The target was a DNA-binding transcriptional regulator of the MerR family from Actinomycetes, possibly a single domain of the full protein. Its binding site combined an exposed loop and the adjoining strand with neighbouring helices, offering backbone groups, charged side chains and hydrophobic surface.

Target sequence: MTGLLSIGEFATVTHLSVKTLRHYHEAGLLTPERVDPHSGYRYYSADQIPTAQVIRRFRDLDMPVPEVRRLLAADVGDRGALIADHLALLQRRLAATSEAVGTLQRLLEPAPRPLDVVYRHEPAAG

The binder was a 113-residue nanobody (VHH), numbered sequentially along the chain rather than by an antibody scheme.

Starting sequence: DVQLQASGGGSVQAGGSLRLSCVASQNISDVTQVGWYRQVPGSQRERVALITALMTSYAGSVEGRFTISRDNAKNSIYLQMNNLKPEDSAVYYCRADGREGYWGQGTQVTVSS

Folding the sequences together gives this model.
Amino acid sequence: MTGLLSIGEFATVTHLSVKTLRHYHEAGLLTPERVDPHSGYRYYSADQIPTAQVIRRFRDLDMPVPEVRRLLAADVGDRGALIADHLALLQRRLAATSEAVGTLQRLLEPAPRPLDVVYRHEPAAG
Amino acid sequence: DVQLQASGGGSVQAGGSLRLSCVASQNISDVTQVGWYRQVPGSQRERVALITALMTSYAGSVEGRFTISRDNAKNSIYLQMNNLKPEDSAVYYCRADGREGYWGQGTQVTVSS
């Protein structure tokens, strides 16, 4: 029994592009089960489908390829720290994005009426 | 050139246990896929257990009896084999997948009825 998927079949099942799968191979992130010694063509095992799905999830969370590779290669006891590090990064990005949104929202606010300026003594910044 | 050395094989009675070890000549701490395979003469090599991503998978014939693990500090991959059956007799090989696949030399496991 072959039990192997061509790179095209694997790309279809995993919803990844062939280009992405080649990149993952070259980066040592997801290695084909077999590479044909004559043609160089890549074949994957169906057992690797869940791995590709996990990789896609972390990539969708903006984890860089080298960091995903470190996470996948880590001993079980070390994985929590690596995930926590990425969570902290995302939390920092969320805070920065929230600040940027607030800045943009202030730019869209209507200007106070000038004839009522004495009204409020001064415009408050933010 | 990475070399993997498998050891821990031997003869046991059915129902017994063995622990296989595989030590790499180079650091494998960034290798994302590691596995154990077995081969009976005249047959294709069969995947027995695989660590990939955050998950493990096992051949159906060994599920619940075998456990694969890795220890990056010792540069090692292990296979704990419990409740061994005569059908488990084979040469066992370890494999580590970085940018290229690396194979170990095998270790013989023989299970007597």

All structures and binding effects described here were predicted, and none was measured. Each variant was made from the baseline, the best design up to that point, and compared with it.

## G101S

The binder's G101, in CDR3, had no consistent contact with the target. Serine was predicted to improve binding, and G101S entered the baseline. S101 only grazed target T31, while binder S57 gained a hydrogen bond to target D47 and some contacts elsewhere lapsed. The benefit may have been indirect, perhaps through the shape of the loop.

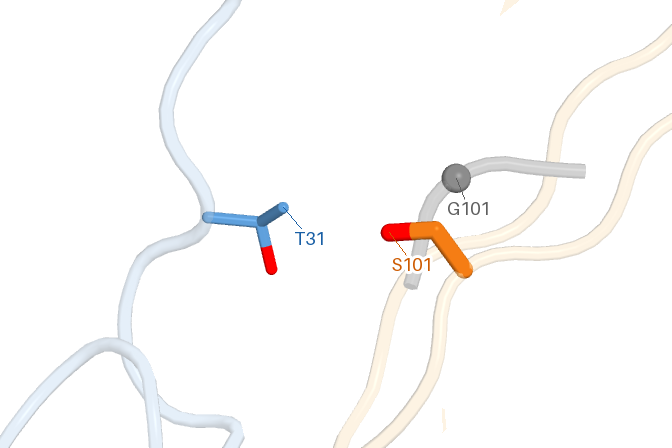
G101S near target T31, with the old side chain in gray, the new one in orange and target residues in blue. Each close-up shows one of several predicted models, with close polar atoms joined by dashes; a bond that most other predictions lack is treated as absent in the text.

## L54F

In CDR2, L54 rested against target V54 and R79. The modelled interaction got stronger with phenylalanine, which was carried forward. F54 lay against target V54 and L72, and its broader ring probably covered this hydrophobic patch more fully.

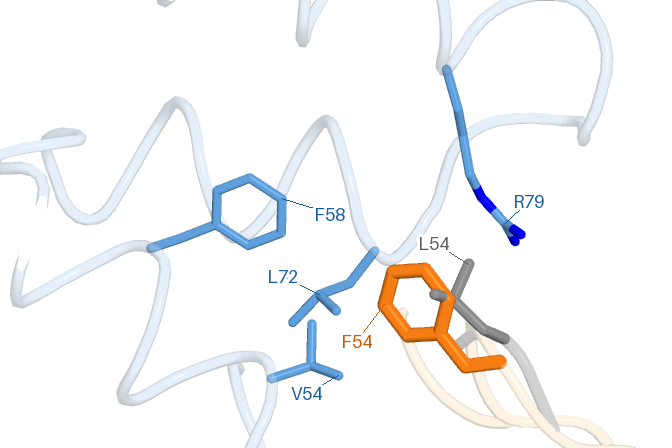
L54F with target V54, F58, L72 and R79.

## R99T

R99 in CDR3 lay against target R69, bringing like charges together. Threonine left predicted binding about the same and was not kept. T99 merely brushed target E26, A27 and G28. Any relief from repulsion may have been offset by the lost packing.

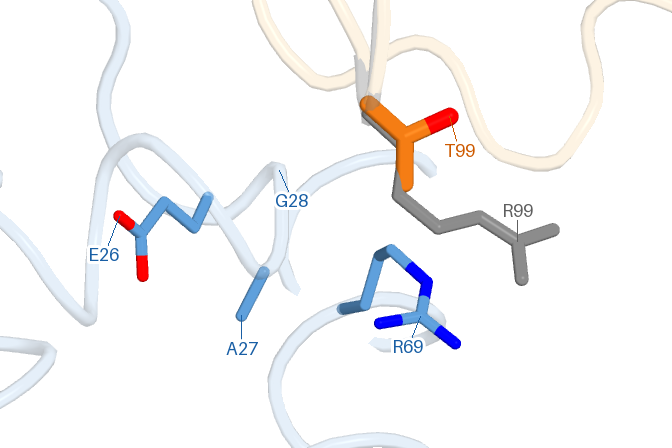
R99T with target E26, A27, G28 and R69.

## T32Y

T32 in CDR1 hydrogen-bonded to the backbone of target G28 and nestled against R69, L72 and A73. Tyrosine was predicted to impair binding severely and was rejected. The variant could not be placed reliably on the target, so its contacts were unknown. The ring was probably too large for the space threonine had occupied.

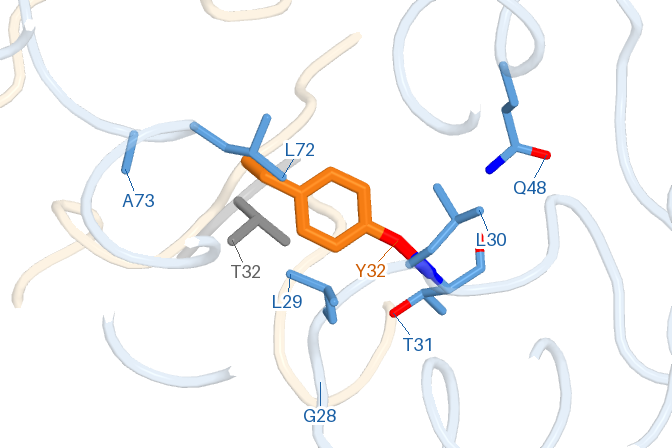
T32Y with target G28, L29, L30, T31, Q48, L72 and A73.

## D97H

The CDR3 residue D97 leaned on target T31. With histidine the modelled interaction got weaker, so aspartate stayed. H97 still touched T31, but binder Q33 lost its hydrogen bond to target Q48, and binder R95 lost its bond to the backbone of target P32. Aspartate may have helped position these neighbours.

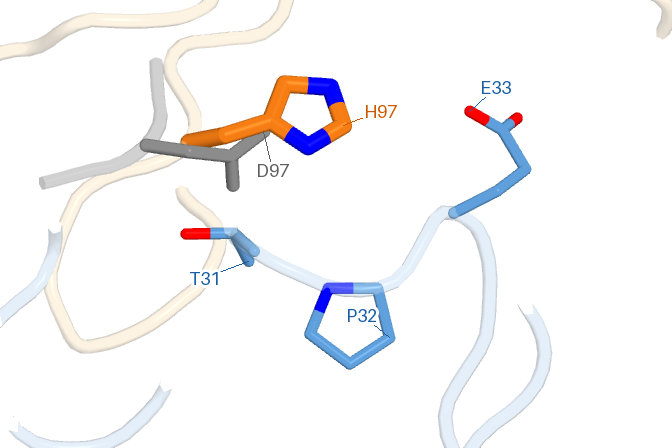
D97H with target T31, P32 and E33.

## A53G

A53 in CDR2 touched target L72, and its backbone hydrogen-bonded to target R79. Glycine was predicted to improve binding and joined the baseline. G53 made only faint contact with target T51, L72 and R79, but its neighbours shifted. Binder F54 reached target L71, and binder T52 bonded to target T51 through its backbone instead of its side chain. Removing the methyl group probably let the loop settle more comfortably.

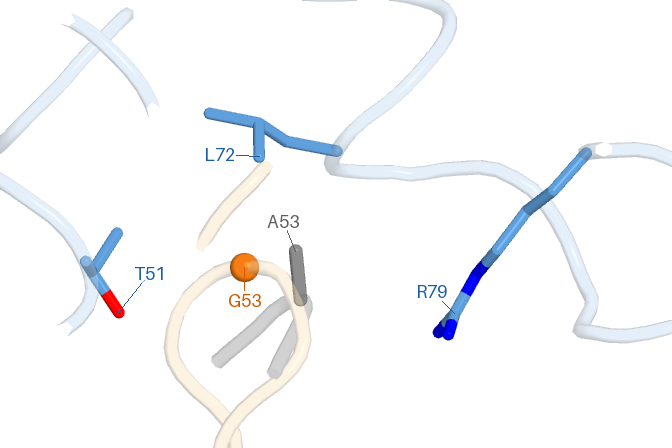
A53G with target T51, L72 and R79.

## D30G

D30 in CDR1 lay against target R69 and formed a salt bridge with it. Predicted binding was essentially unchanged with glycine, and the baseline stood. G30 scarcely reached target R69 and A73. Either the salt bridge contributed little, or gains elsewhere, such as a hydrogen bond from binder N72 to target D75, made up for it.

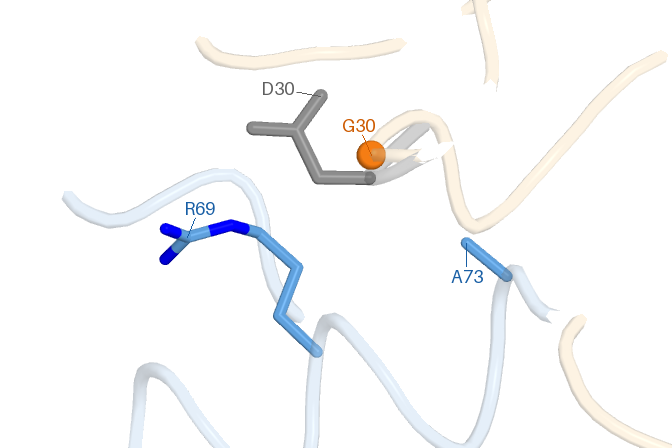
D30G with target R69 and A73.

## S29K

Also in CDR1, S29 made only glancing contact with target R70 and A73. Lysine made no clear difference to the modelled interaction and was not adopted. K29 stayed just as peripheral, which suggested that its added length and charge were accommodated in solvent.

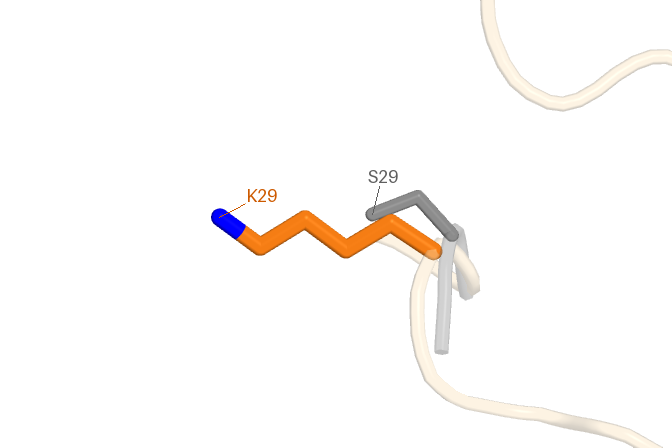
S29K, with no target residue close enough to be drawn.

## Q33N

Q33 in CDR1 hydrogen-bonded to target Q48 and to the backbone of target T31. Shortening it to asparagine was predicted to impair binding, so glutamine remained. N33 lost both bonds and hardly touched either residue. It offered the same amide group but, one methylene shorter, apparently lacked the reach.

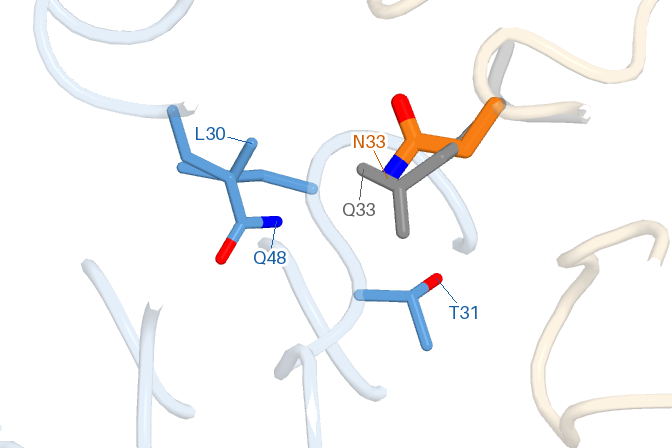
Q33N with target L30, T31 and Q48.

## G53D

G53 in CDR2 sat in light contact with target T51, L72 and R79. The modelled interaction got much weaker with aspartate, which was discarded. No trustworthy bound arrangement emerged. Crowding beside the target's leucines, perhaps compounded by burying a charge, was a plausible cause.

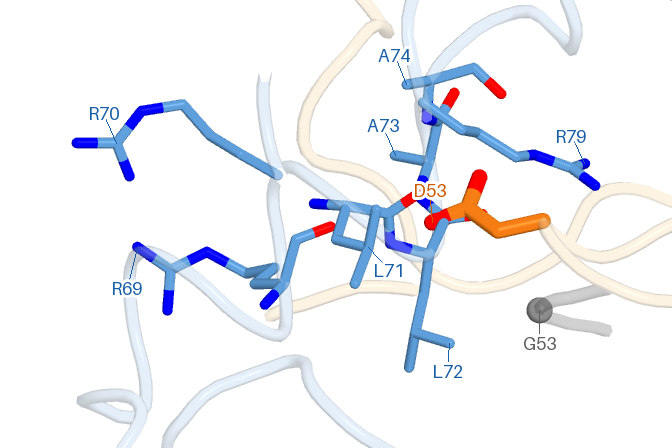
G53D laid onto the earlier design's pose, with target R69, R70, L71, L72, A73, A74 and R79.

## R95K

R95 in CDR3 hydrogen-bonded to the backbone of target P32 and E33. With lysine, predicted binding stayed about level, and arginine was retained. K95 had no persistent target contact, and binder Y37 lost its hydrogen bond to target E33. These bonds therefore seemed dispensable, at least with a long, positive side chain still near the acidic E33.

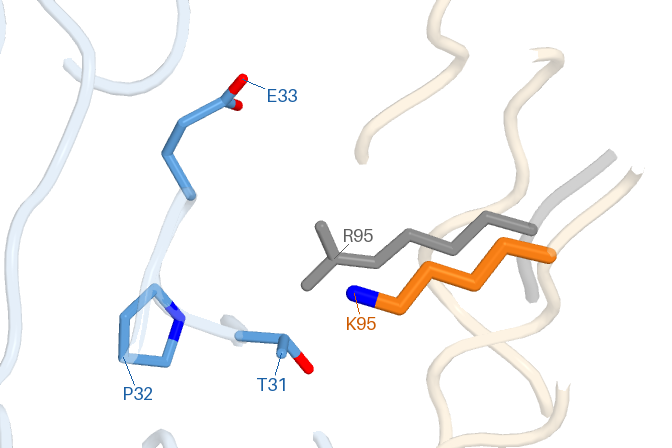
R95K with target T31, P32 and E33.

## G53I

Isoleucine replaced G53, the CDR2 residue that skimmed target T51, L72 and R79. It was predicted to impair binding greatly and was dropped. I53 itself contacted target L71, L72 and R79, with a backbone hydrogen bond to R79. However, the binder lost the bonds from T32 to the target L29 backbone and from the T52 backbone to target T51, along with the contact between F54 and target L71. The side chain seemed to make its own contacts by displacing its neighbours.

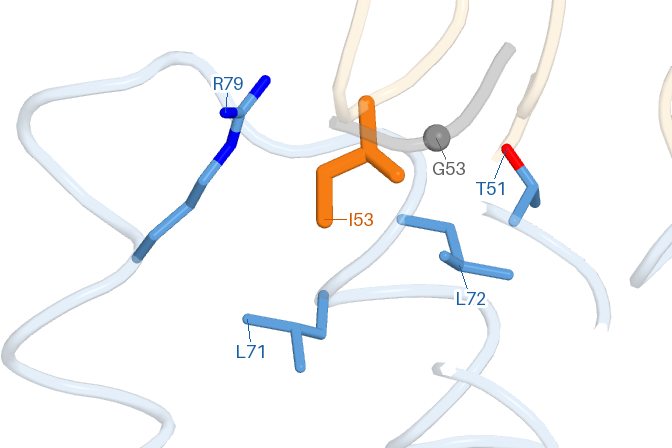
G53I with target T51, L71, L72 and R79.

## G53V

Valine was also tried in place of G53, with its slight contacts to target T51, L72 and R79. The modelled interaction got far weaker, and glycine stayed. V53 pressed against target L72, while binder T32 and T52 lost the same hydrogen bonds as with isoleucine. Together with the alanine and aspartate results, this suggested that the position had little room for any side chain.

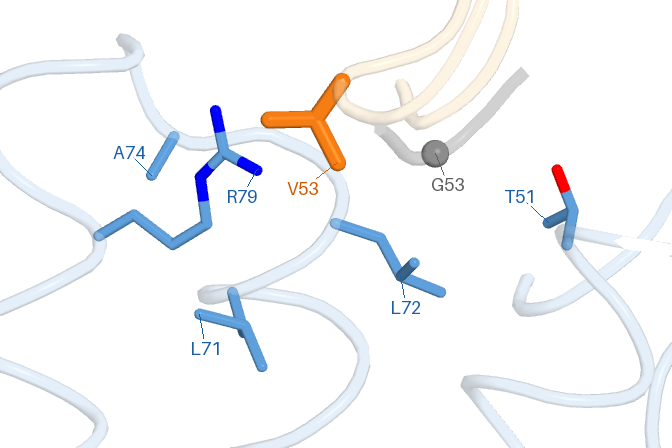
G53V with target T51, L71, L72, A74 and R79.

## R95S

Serine replaced R95, the CDR3 arginine bonded to the backbone of target P32 and E33. Binding was predicted to be sharply impaired, and the mutation was rejected. Like lysine, S95 held no lasting target contact and cost binder Y37 its bond to target E33, so those losses did not explain the difference. Here binder D97 also came away from target T31. The length or positive charge shared by arginine and lysine probably mattered, possibly for supporting CDR3.

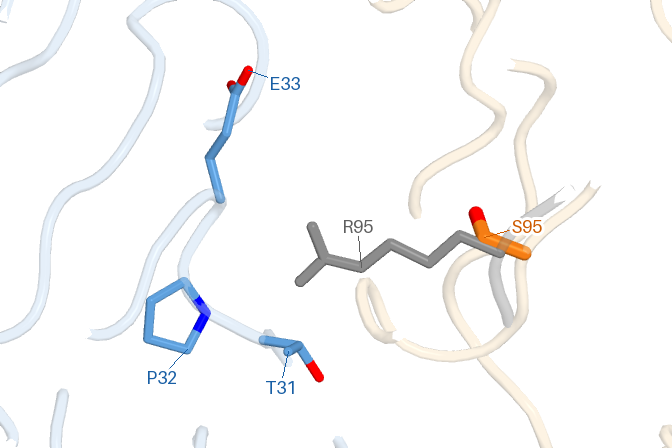
R95S with target T31, P32 and E33.

## G98Q

G98 in CDR3 lay at the edge of contact with target G28 and T31. Glutamine strengthened the modelled interaction and became part of the baseline. The Q98 backbone hydrogen-bonded to target T31. Binder T52 and N72 regained side-chain bonds to target T51 and D75, though some other contacts were lost. With no specific contact from the new side chain, the gain may have come from steadying a flexible loop.

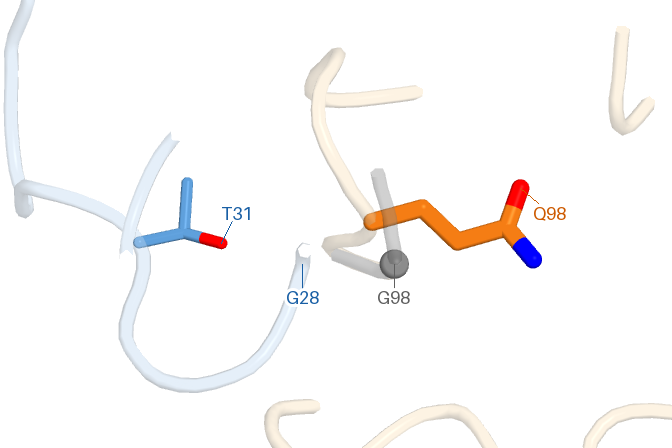
G98Q with target G28 and T31.

## D97T

Threonine was substituted for D97, which rested on target T31 from CDR3. It was predicted to impair binding and was not carried forward. T97 kept the T31 contact, but as with histidine, the bonds from binder Q33 to target Q48 and from binder R95 to the target P32 backbone disappeared. The repeated pattern suggested that the carboxylate helped organize the binder's side of the interface.

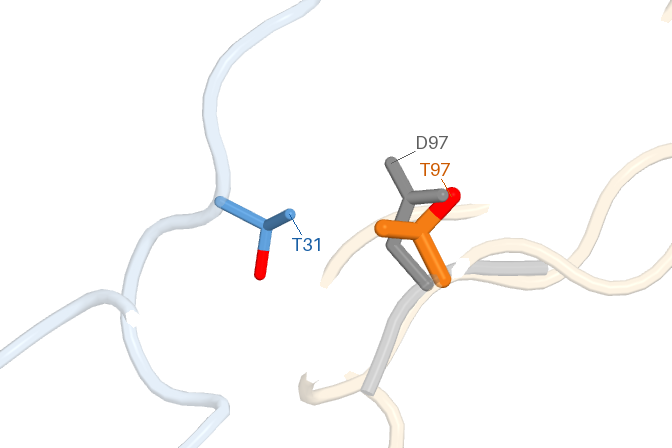
D97T with target T31.

## Overall best design

The best design was A53G+L54F+G98Q+G101S. It was predicted to bind far better than the starting nanobody, and its interface was modelled with confidence.

Final sequence: DVQLQASGGGSVQAGGSLRLSCVASQNISDVTQVGWYRQVPGSQRERVALITGFMTSYAGSVEGRFTISRDNAKNSIYLQMNNLKPEDSAVYYCRADQRESYWGQGTQVTVSS

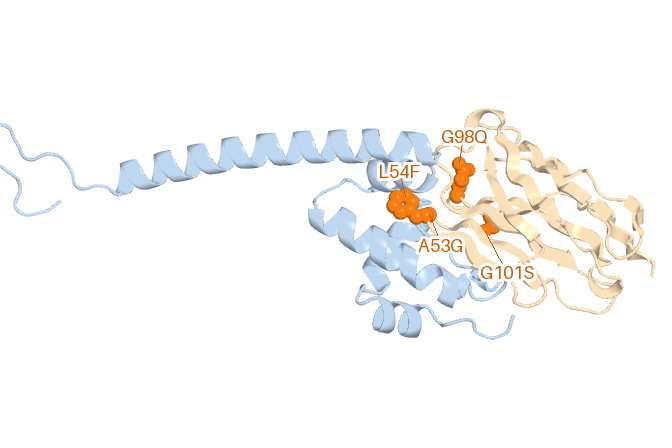
The whole final complex, with the target in pale blue, the binder in pale orange and the side chains that differ from the start as orange spheres.

## What the predictions favored

Against the target's helical patch of V54, L71, L72 and R79, the predictions favored phenylalanine over leucine at binder position 54, with glycine beside it at 53. Nearby, binder position 32 was better served by a small threonine, able to bond to the target's loop backbone, than by a bulky aromatic.

Around target T31 to E33, they favored polar residues with the right reach. These were glutamine at binder position 33, spanning to target Q48, a long basic residue at 95, and aspartate at 97. Glutamine at 98 and serine at 101 were each preferred to glycine, probably for indirect reasons.

The binder's framework also contributed, with R47 forming salt bridges to target E33 and D47, Y37 bonding to E33 and N72 to D75. These residues were never mutated, so their importance was untested. Binder positions 29, 30 and 99 each tolerated the one substitution tried.

The changes to avoid, by these predictions, were above all added bulk at binder positions 32 and 53 and a short, neutral side chain at 95. Shortening Q33 or replacing D97 carried smaller but clear predicted costs.